User: How does this nanobody sit on its target, a 3-keto-disaccharide hydrolase domain-containing protein?

Target: MITKRKLTGLLSCMIILTACGTGNPKQSQERTDMKMKKSSKVEELNTLTDEEKAEGWRLLFNGKDFTGWRGYNKDKVPSAWTIEDNAIKINGSGEGEAGSHDGGDIIYDEKFKNFELKFEWKVSKGGNSGVFYLAREFSDLPIWRSAPEYQILDNENHLDAQLGKDGNRQSASLYDLIPAKPQNSKPWGEWNTGSIIVYKGTVIHKQNGEVVLEYHLWTPEWEEMIENSKFKGWAEMINAGGEERMGYIGLQDHGDDVWFRNIKLKVLD

Starting design: QLQLVESGGGLVQAGGSMRLSCAASRNITDYYVGWHRQAPGKQRELVAKIAGDVTMYADSVKGRFTISRDNTKNTVYLQMNSLKVEDTAVYYCAAKLEYGRYRYWGQGTQVTVSS

The two are predicted to dock like this:
Amino acid sequence: MITKRKLTGLLSCMIILTACGTGNPKQSQERTDMKMKKSSKVEELNTLTDEEKAEGWRLLFNGKDFTGWRGYNKDKVPSAWTIEDNAIKINGSGEGEAGSHDGGDIIYDEKFKNFELKFEWKVSKGGNSGVFYLAREFSDLPIWRSAPEYQILDNENHLDAQLGKDGNRQSASLYDLIPAKPQNSKPWGEWNTGSIIVYKGTVIHKQNGEVVLEYHLWTPEWEEMIENSKFKGWAEMINAGGEERMGYIGLQDHGDDVWFRNIKLKVLD
Amino acid sequence: QLQLVESGGGLVQAGGSMRLSCAASRNITDYYVGWHRQAPGKQRELVAKIAGDVTMYADSVKGRFTISRDNTKNTVYLQMNSLKVEDTAVYYCAAKLEYGRYRYWGQGTQVTVSS
Repeated sequence: MITKRKLTGLLSCMIILTACGTGNPKQSQERTDMKMKKSSKVEELNTLTDEEKAEGWRLLFNGKDFTGWRGYNKDKVPSAWTIEDNAIKINGSGEGEAGSHDGGDIIYDEKFKNFELKFEWKVSKGGNSGVFYLAREFSDLPIWRSAPEYQILDNENHLDAQLGKDGNRQSASLYDLIPAKPQNSKPWGEWNTGSIIVYKGTVIHKQNGEVVLEYHLWTPEWEEMIENSKFKGWAEMINAGGEERMGYIGLQDHGDDVWFRNIKLKVLD
Repeated sequence: QLQLVESGGGLVQAGGSMRLSCAASRNITDYYVGWHRQAPGKQRELVAKIAGDVTMYADSVKGRFTISRDNTKNTVYLQMNSLKVEDTAVYYCAAKLEYGRYRYWGQGTQVTVSS
């Protein structure tokens, strides 16, 4: 008896489906959304929201200069790196002369152990770059000798997208080791969101809101993967982060125009 | 420094074929190598690229041009078939190390396609 009356009451809940729409709410909502979107977009690049501050996020790029950054094995940021349209830009060599341009990879001048890094990236047509993490500095070795790399690539127009194995040189991949799946990069000239989590040897890459890979540093499986790759015999890669298991965040100069913004980091306990 | 020297350019009639060569001064196995061209009054444009066994072509030449390499001779080739007047340009060889920032260029070779 009581259950039948409750079922009748459930049928009354279908009033929601008769939503005559709240008048012309679409027009009003769209205008409101555009104003909020425009204001939020202009004012919030390279800034922390109140929620981000409460969660412990910090800026690695202030939107104005290279405070906190320097060249790999250098005291200063090379002049090929500039600030353009609220973004860090690596200016490619283009048609320029070999050996004459002041470029190279850059690092944020602080080591991190357990962290979440989020950033936005954009490439020119056929562009190539990357985000290094757990990097160590050696006077006689390049940054990519020691550091895992979140790949940044125009997958449509760069040959690397067809190299390696199973797409493991495509954007958001662990470069030349583990392919990003799904592969969800946007076309060249459009912004992507990226994220890297490193926590007690567990690493996650995210791109455009999706987890695209996970792997585990300093395991027998890690060592085996390195030994079966082009990185075979690279003790510096096997021992990413060294004895302290911590290292630098780096941005790659691969000679192409690439932009980075909204670079934020949260230390994980 | 890497040196690149193009050869094989010249005059050819429309519908004809021509093979360009790019001789490198050292081993180029670890280089991305490409052919570019610049027609009078136009921007330099990519024609073809090769790395390992993988190739890419501009749409305007796809199916007519073939890039290949012989690493034992440090040489890259561009086989150009079914040539058109609009293929007239100076053709440049370019190479860049996989991990490098810098692109090296040859001096160019003229290709002229006459109707």

Expert: It mostly covers loops. In CDR3, K96 hydrogen-bonds to target H254, Y99 rests against W144, and salt bridges join R101 to target D253 and E98 to target R169 and K230. CDR1 and CDR2 meet the stretch around target L159, while framework R44 and W105 reach target E95. Numbering is sequential along each chain, not an antibody scheme. All structures and binding changes here are computed predictions, not laboratory measurements.

User: What does the substitution K96Y do?

Expert: K96 hydrogen-bonds to both the backbone and side chain of target H254. The mutant ranks far worse than the start and cannot be placed reliably. A rigid ring probably cannot reproduce the bonds of lysine's flexible amine.

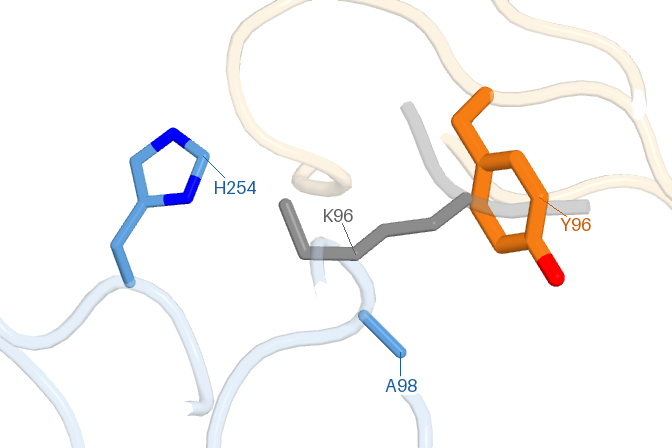
K96Y near target A98 and H254, with the old side chain gray, the new one orange and target residues blue. Dashes in these pictures mark polar contacts in a single prediction; the text goes by what most predictions agree on, which may be fewer bonds.

User: And T55Y with R103L?

Expert: T55 grazes target L159 and Q162, and R103 grazes S93 and G94. The predicted effect is negative, and the pose becomes uncertain. Such light contacts do not explain the loss.

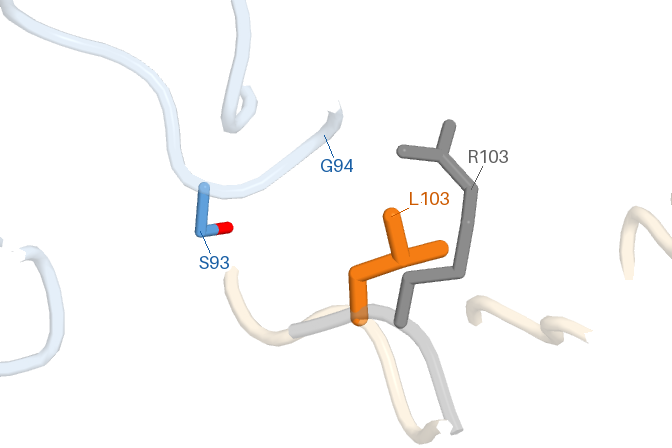
R103L beside target S93 and G94.

User: How about M56S, K96Q and R101Y together?

Expert: M56 lies against target N157 and L159, K96 holds H254, and R101 contacts N91, S93, G103 and D253. Predicted affinity decreases. Q96 keeps the H254 bonds, but S56 only skims the target, and Y101 lies against D253 without a salt bridge. Lost packing or charge pairing could be responsible.

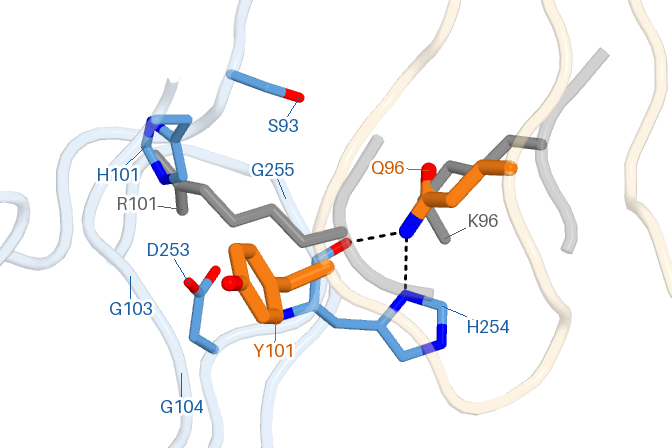
R101Y and K96Q among target S93, G103, D253, H254 and G255.

User: What happens with G52E?

Expert: G52, in CDR2, has no stable target contact. This mutant ranks better and becomes the running best. E52 leans on target L163, suggesting that glutamate's methylene groups supply packing that glycine cannot.

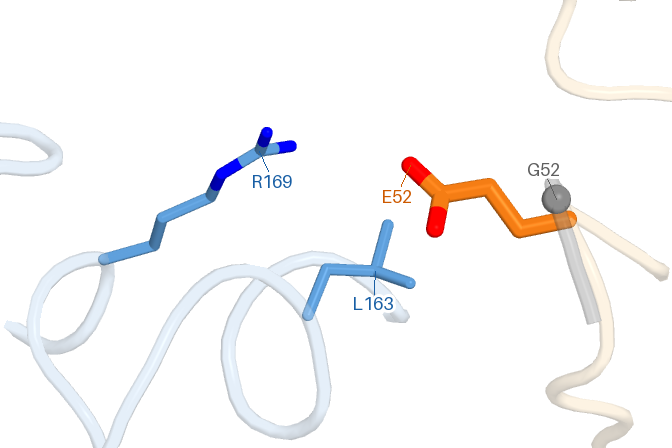
G52E with target L163 and R169.

User: Suppose K49S and Y57N are added to that.

Expert: K49 touches target L159 and hydrogen-bonds to the N157 backbone, while Y57 has no lasting partner. The pair is computed to be favorable and joins E52 in the running best. S49 only brushes target L159, and binder N57 contacts nothing steadily, so no new contact explains the gain. Lysine may be too bulky or too charged beside that leucine.

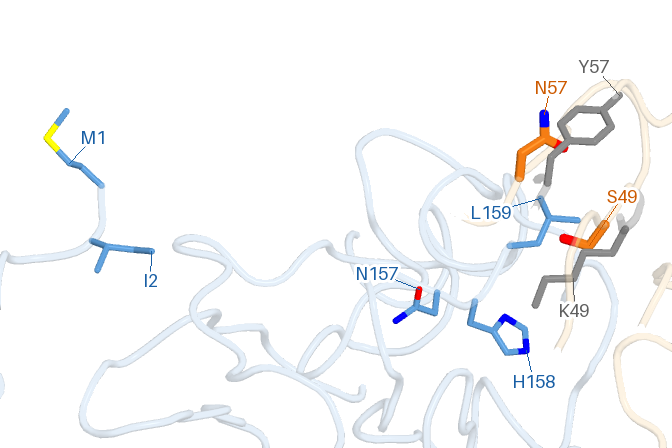
K49S and Y57N, with target residues including N157, H158 and L159.

User: What about V54L, L97K and Y99W?

Expert: V54 nestles against target L159, Q162 and L163, Y99 meets W144, and L97 has no regular contact. Predicted affinity decreases sharply. L54 keeps the same partners, K97 finds none, and W99 adds target Y175, K230, F231 and W234. However, binder E98 now sits near the like-charged target D176, and R103 loses a salt bridge that the running best makes with target D256. The extra bulk may distort the surrounding fit.

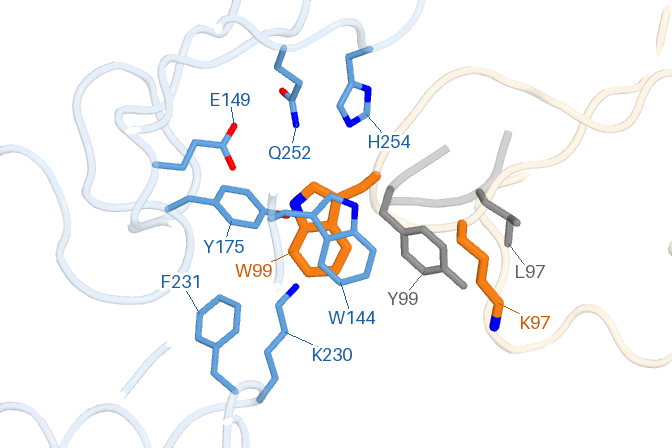
Y99W and L97K near target W144, Y175, K230 and F231.

User: How do Y32N, E52D and R101K fare?

Expert: Y32 contacts target H158 and hydrogen-bonds to D160, E52 touches L163, and R101 pairs with D253. The mutant ranks far worse, with no dependable pose. All three side chains get shorter, so lost reach is plausible even though the charges are preserved.

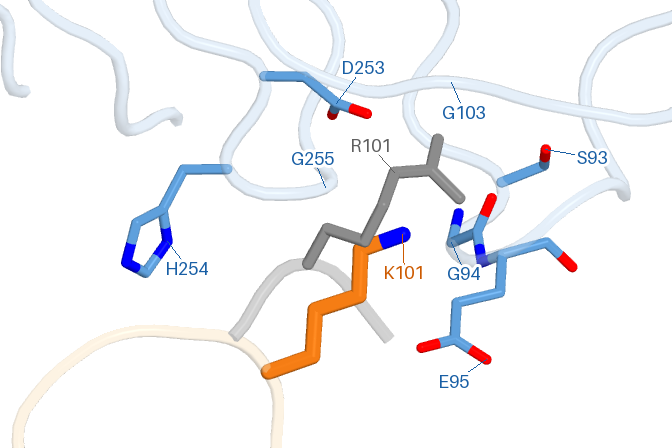
R101K near target S93, G103 and D253.

User: And Y32E, T55A and Y102F?

Expert: Y32 bonds to target D160, T55 skims L159 and Q162, and Y102 lies along S93, E97 and G99. The predicted effect is strongly negative. The binder shifts, A55 and F102 make no stable contact, and E32 sits close to target D160. Repulsion between those acids is a likely contributor.

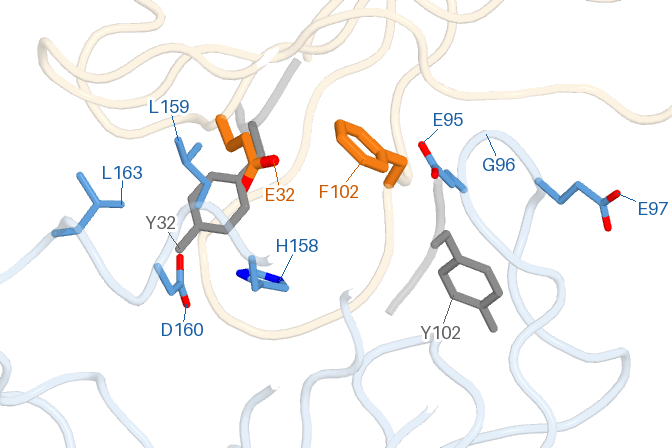
Y32E and Y102F with target E97, H158, L159 and D160.

User: What does S49K do alone?

Expert: S49 lightly touches target L159. Restoring lysine is computed to be unfavorable. K49 presses against L159, while binder R103 loses its bridge to target D256. This isolates position 49 and supports serine as a source of the earlier gain.

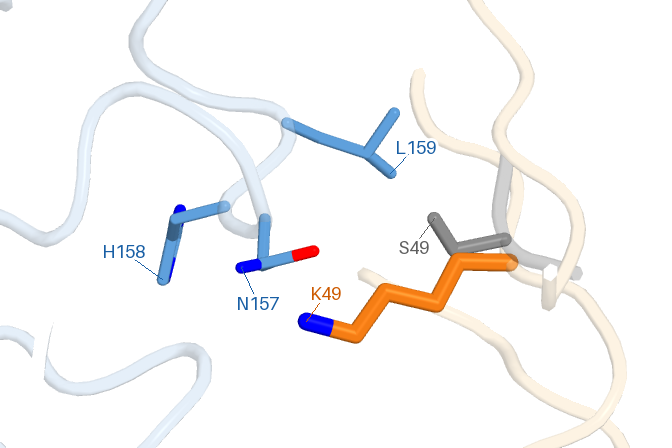
S49K beside target N157, H158 and L159.

User: What of E52D, K96S and Y102F?

Expert: E52 meets target L163, K96 bonds to H254, and Y102 covers S93, E97 and G99. This combination ranks far worse, and its placement is unreliable. The shorter side chains may miss L163 and H254, though their effects cannot be separated.

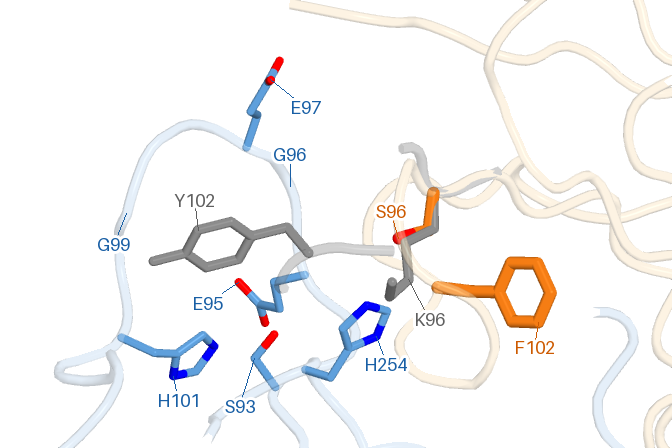
Y102F and K96S laid onto the earlier pose, near target S93, E97, G99 and H254.

User: Does T29S matter?

Expert: T29, in CDR1, makes no persistent target contact. Predicted affinity is essentially unchanged, and the running best keeps threonine. S29 makes none either, so the lost methyl group probably matters little.

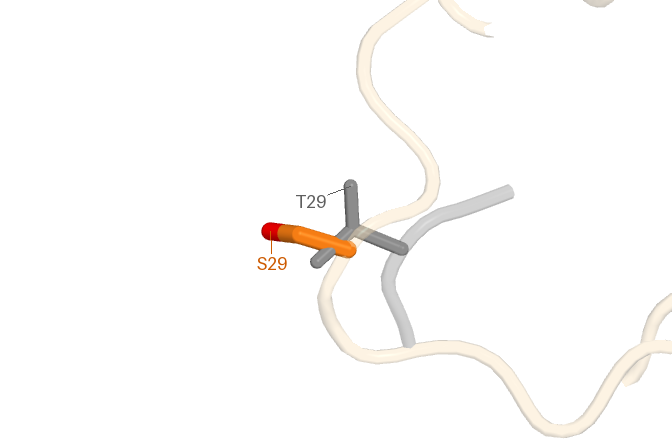
T29S, with no target residue close enough to draw.

User: How about S49I, K96S and R101L?

Expert: S49 grazes target L159, K96 bonds to H254, and R101 bridges to D253. The mutant ranks worse. In a shifted pose, I49 rests on target L159, S96 has no partner, and L101 touches A98 instead. Losing both polar CDR3 interactions probably outweighs any added packing.

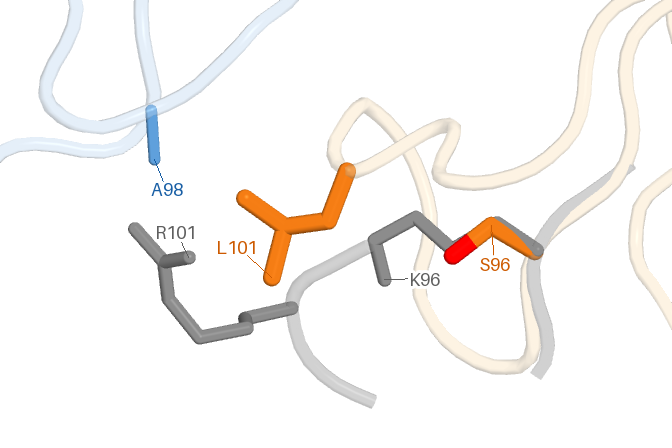
R101L and K96S near target A98, with the old binder laid onto the new pose.

User: And V54I, M56H and R103K?

Expert: V54 contacts target L159, Q162 and L163, M56 spans N157 to L159, and R103 pairs with D256. The set is computed to be strongly unfavorable. I54 keeps its partners and H56 bonds to the target N157 backbone, but K103 makes no bridge and K96 loses its H254 bond. Those CDR3 losses may explain the drop.

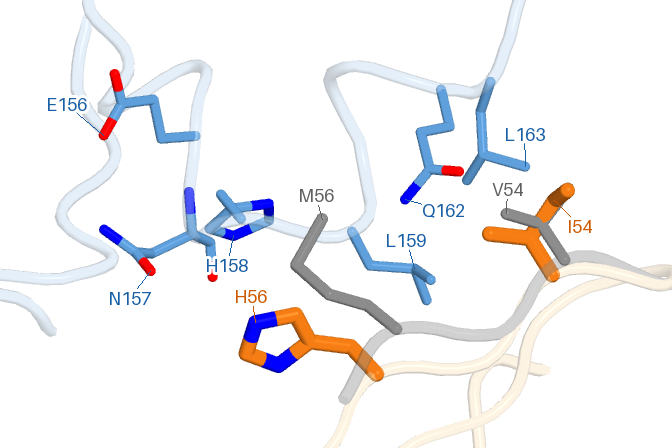
M56H and V54I against target N157, L159, Q162 and L163.

User: What comes of N57Y, L97G and Y102R?

Expert: Binder N57 and L97 lack steady contacts, while Y102 lies on target S93, E97 and G99. Predicted affinity increases, and all three enter the running best. None of the new residues touches the target consistently, but binder Y32 and S49 settle against target L159, while E98 loses its bridge to R169. Glycine may let CDR3 relax, but the contacts do not establish the cause.

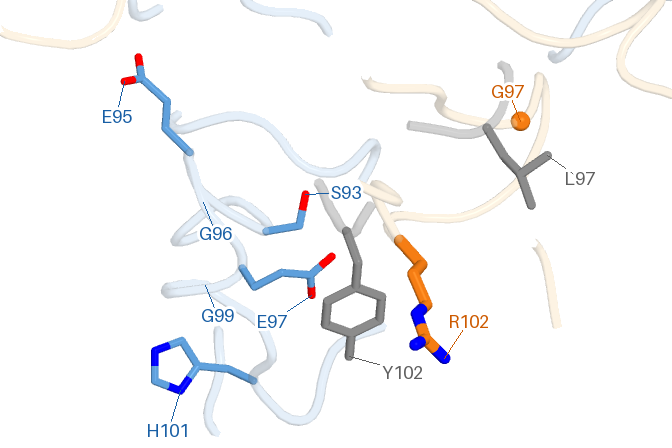
Y102R and L97G near target S93, E97 and G99.

User: What about I50L, Y99Q and R103I?

Expert: I50 skims target L159, Y99 rests on W144, and R103 bonds to S93 and pairs with D256. The mutant ranks far worse. The pose shifts, and although L50 and Q99 keep their neighbors, I103 only grazes S93 and binder Y32 leaves L159. Losing the salt bridge or the aromatic ring could each contribute.

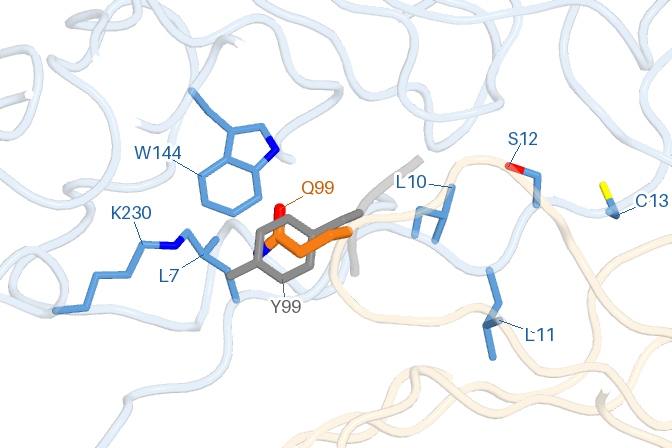
Y99Q with target residues including W144 and K230.

User: Which design is best overall?

Expert: The one carrying K49S, G52E, L97G and Y102R, with position 57 back to tyrosine. It ranks far better than the start, and its predicted interface is moderately confident.

Final design: QLQLVESGGGLVQAGGSMRLSCAASRNITDYYVGWHRQAPGKQRELVASIAEDVTMYADSVKGRFTISRDNTKNTVYLQMNSLKVEDTAVYYCAAKGEYGRRRYWGQGTQVTVSS

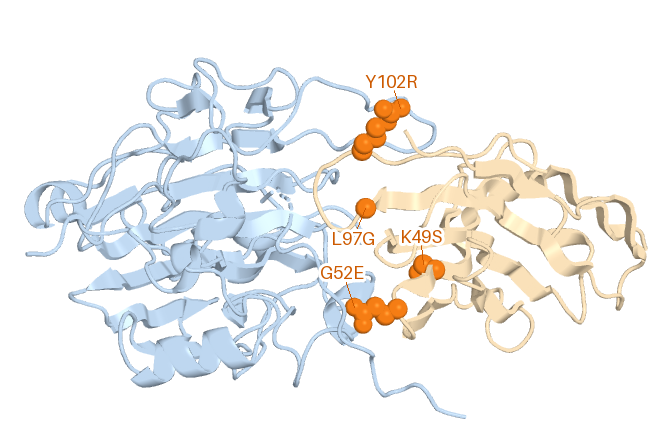
The final complex, with the target pale blue, the binder pale orange and side chains that differ from the start as orange spheres.

User: So what does this target want from a binder?

Expert: Around target L159 and L163, the predictions favor close packing from binder Y32, A51, V54 and M56, with Y32 also hydrogen-bonding to D160. Single substitutions support serine over lysine at 49 and glutamate over glycine at 52.

In CDR3, they favor a flexible hydrogen-bond donor at 96 for target H254, tyrosine at 99 against W144, and arginines at 101 and 103 for the acidic D253 and D256. G97 and R102 are supported only as a group with Y57.

They disfavor tyrosine at 96 and, on the weaker evidence of combined substitutions, an acid at 32, tryptophan or glutamine at 99, and replacing R101 or R103, even with lysine.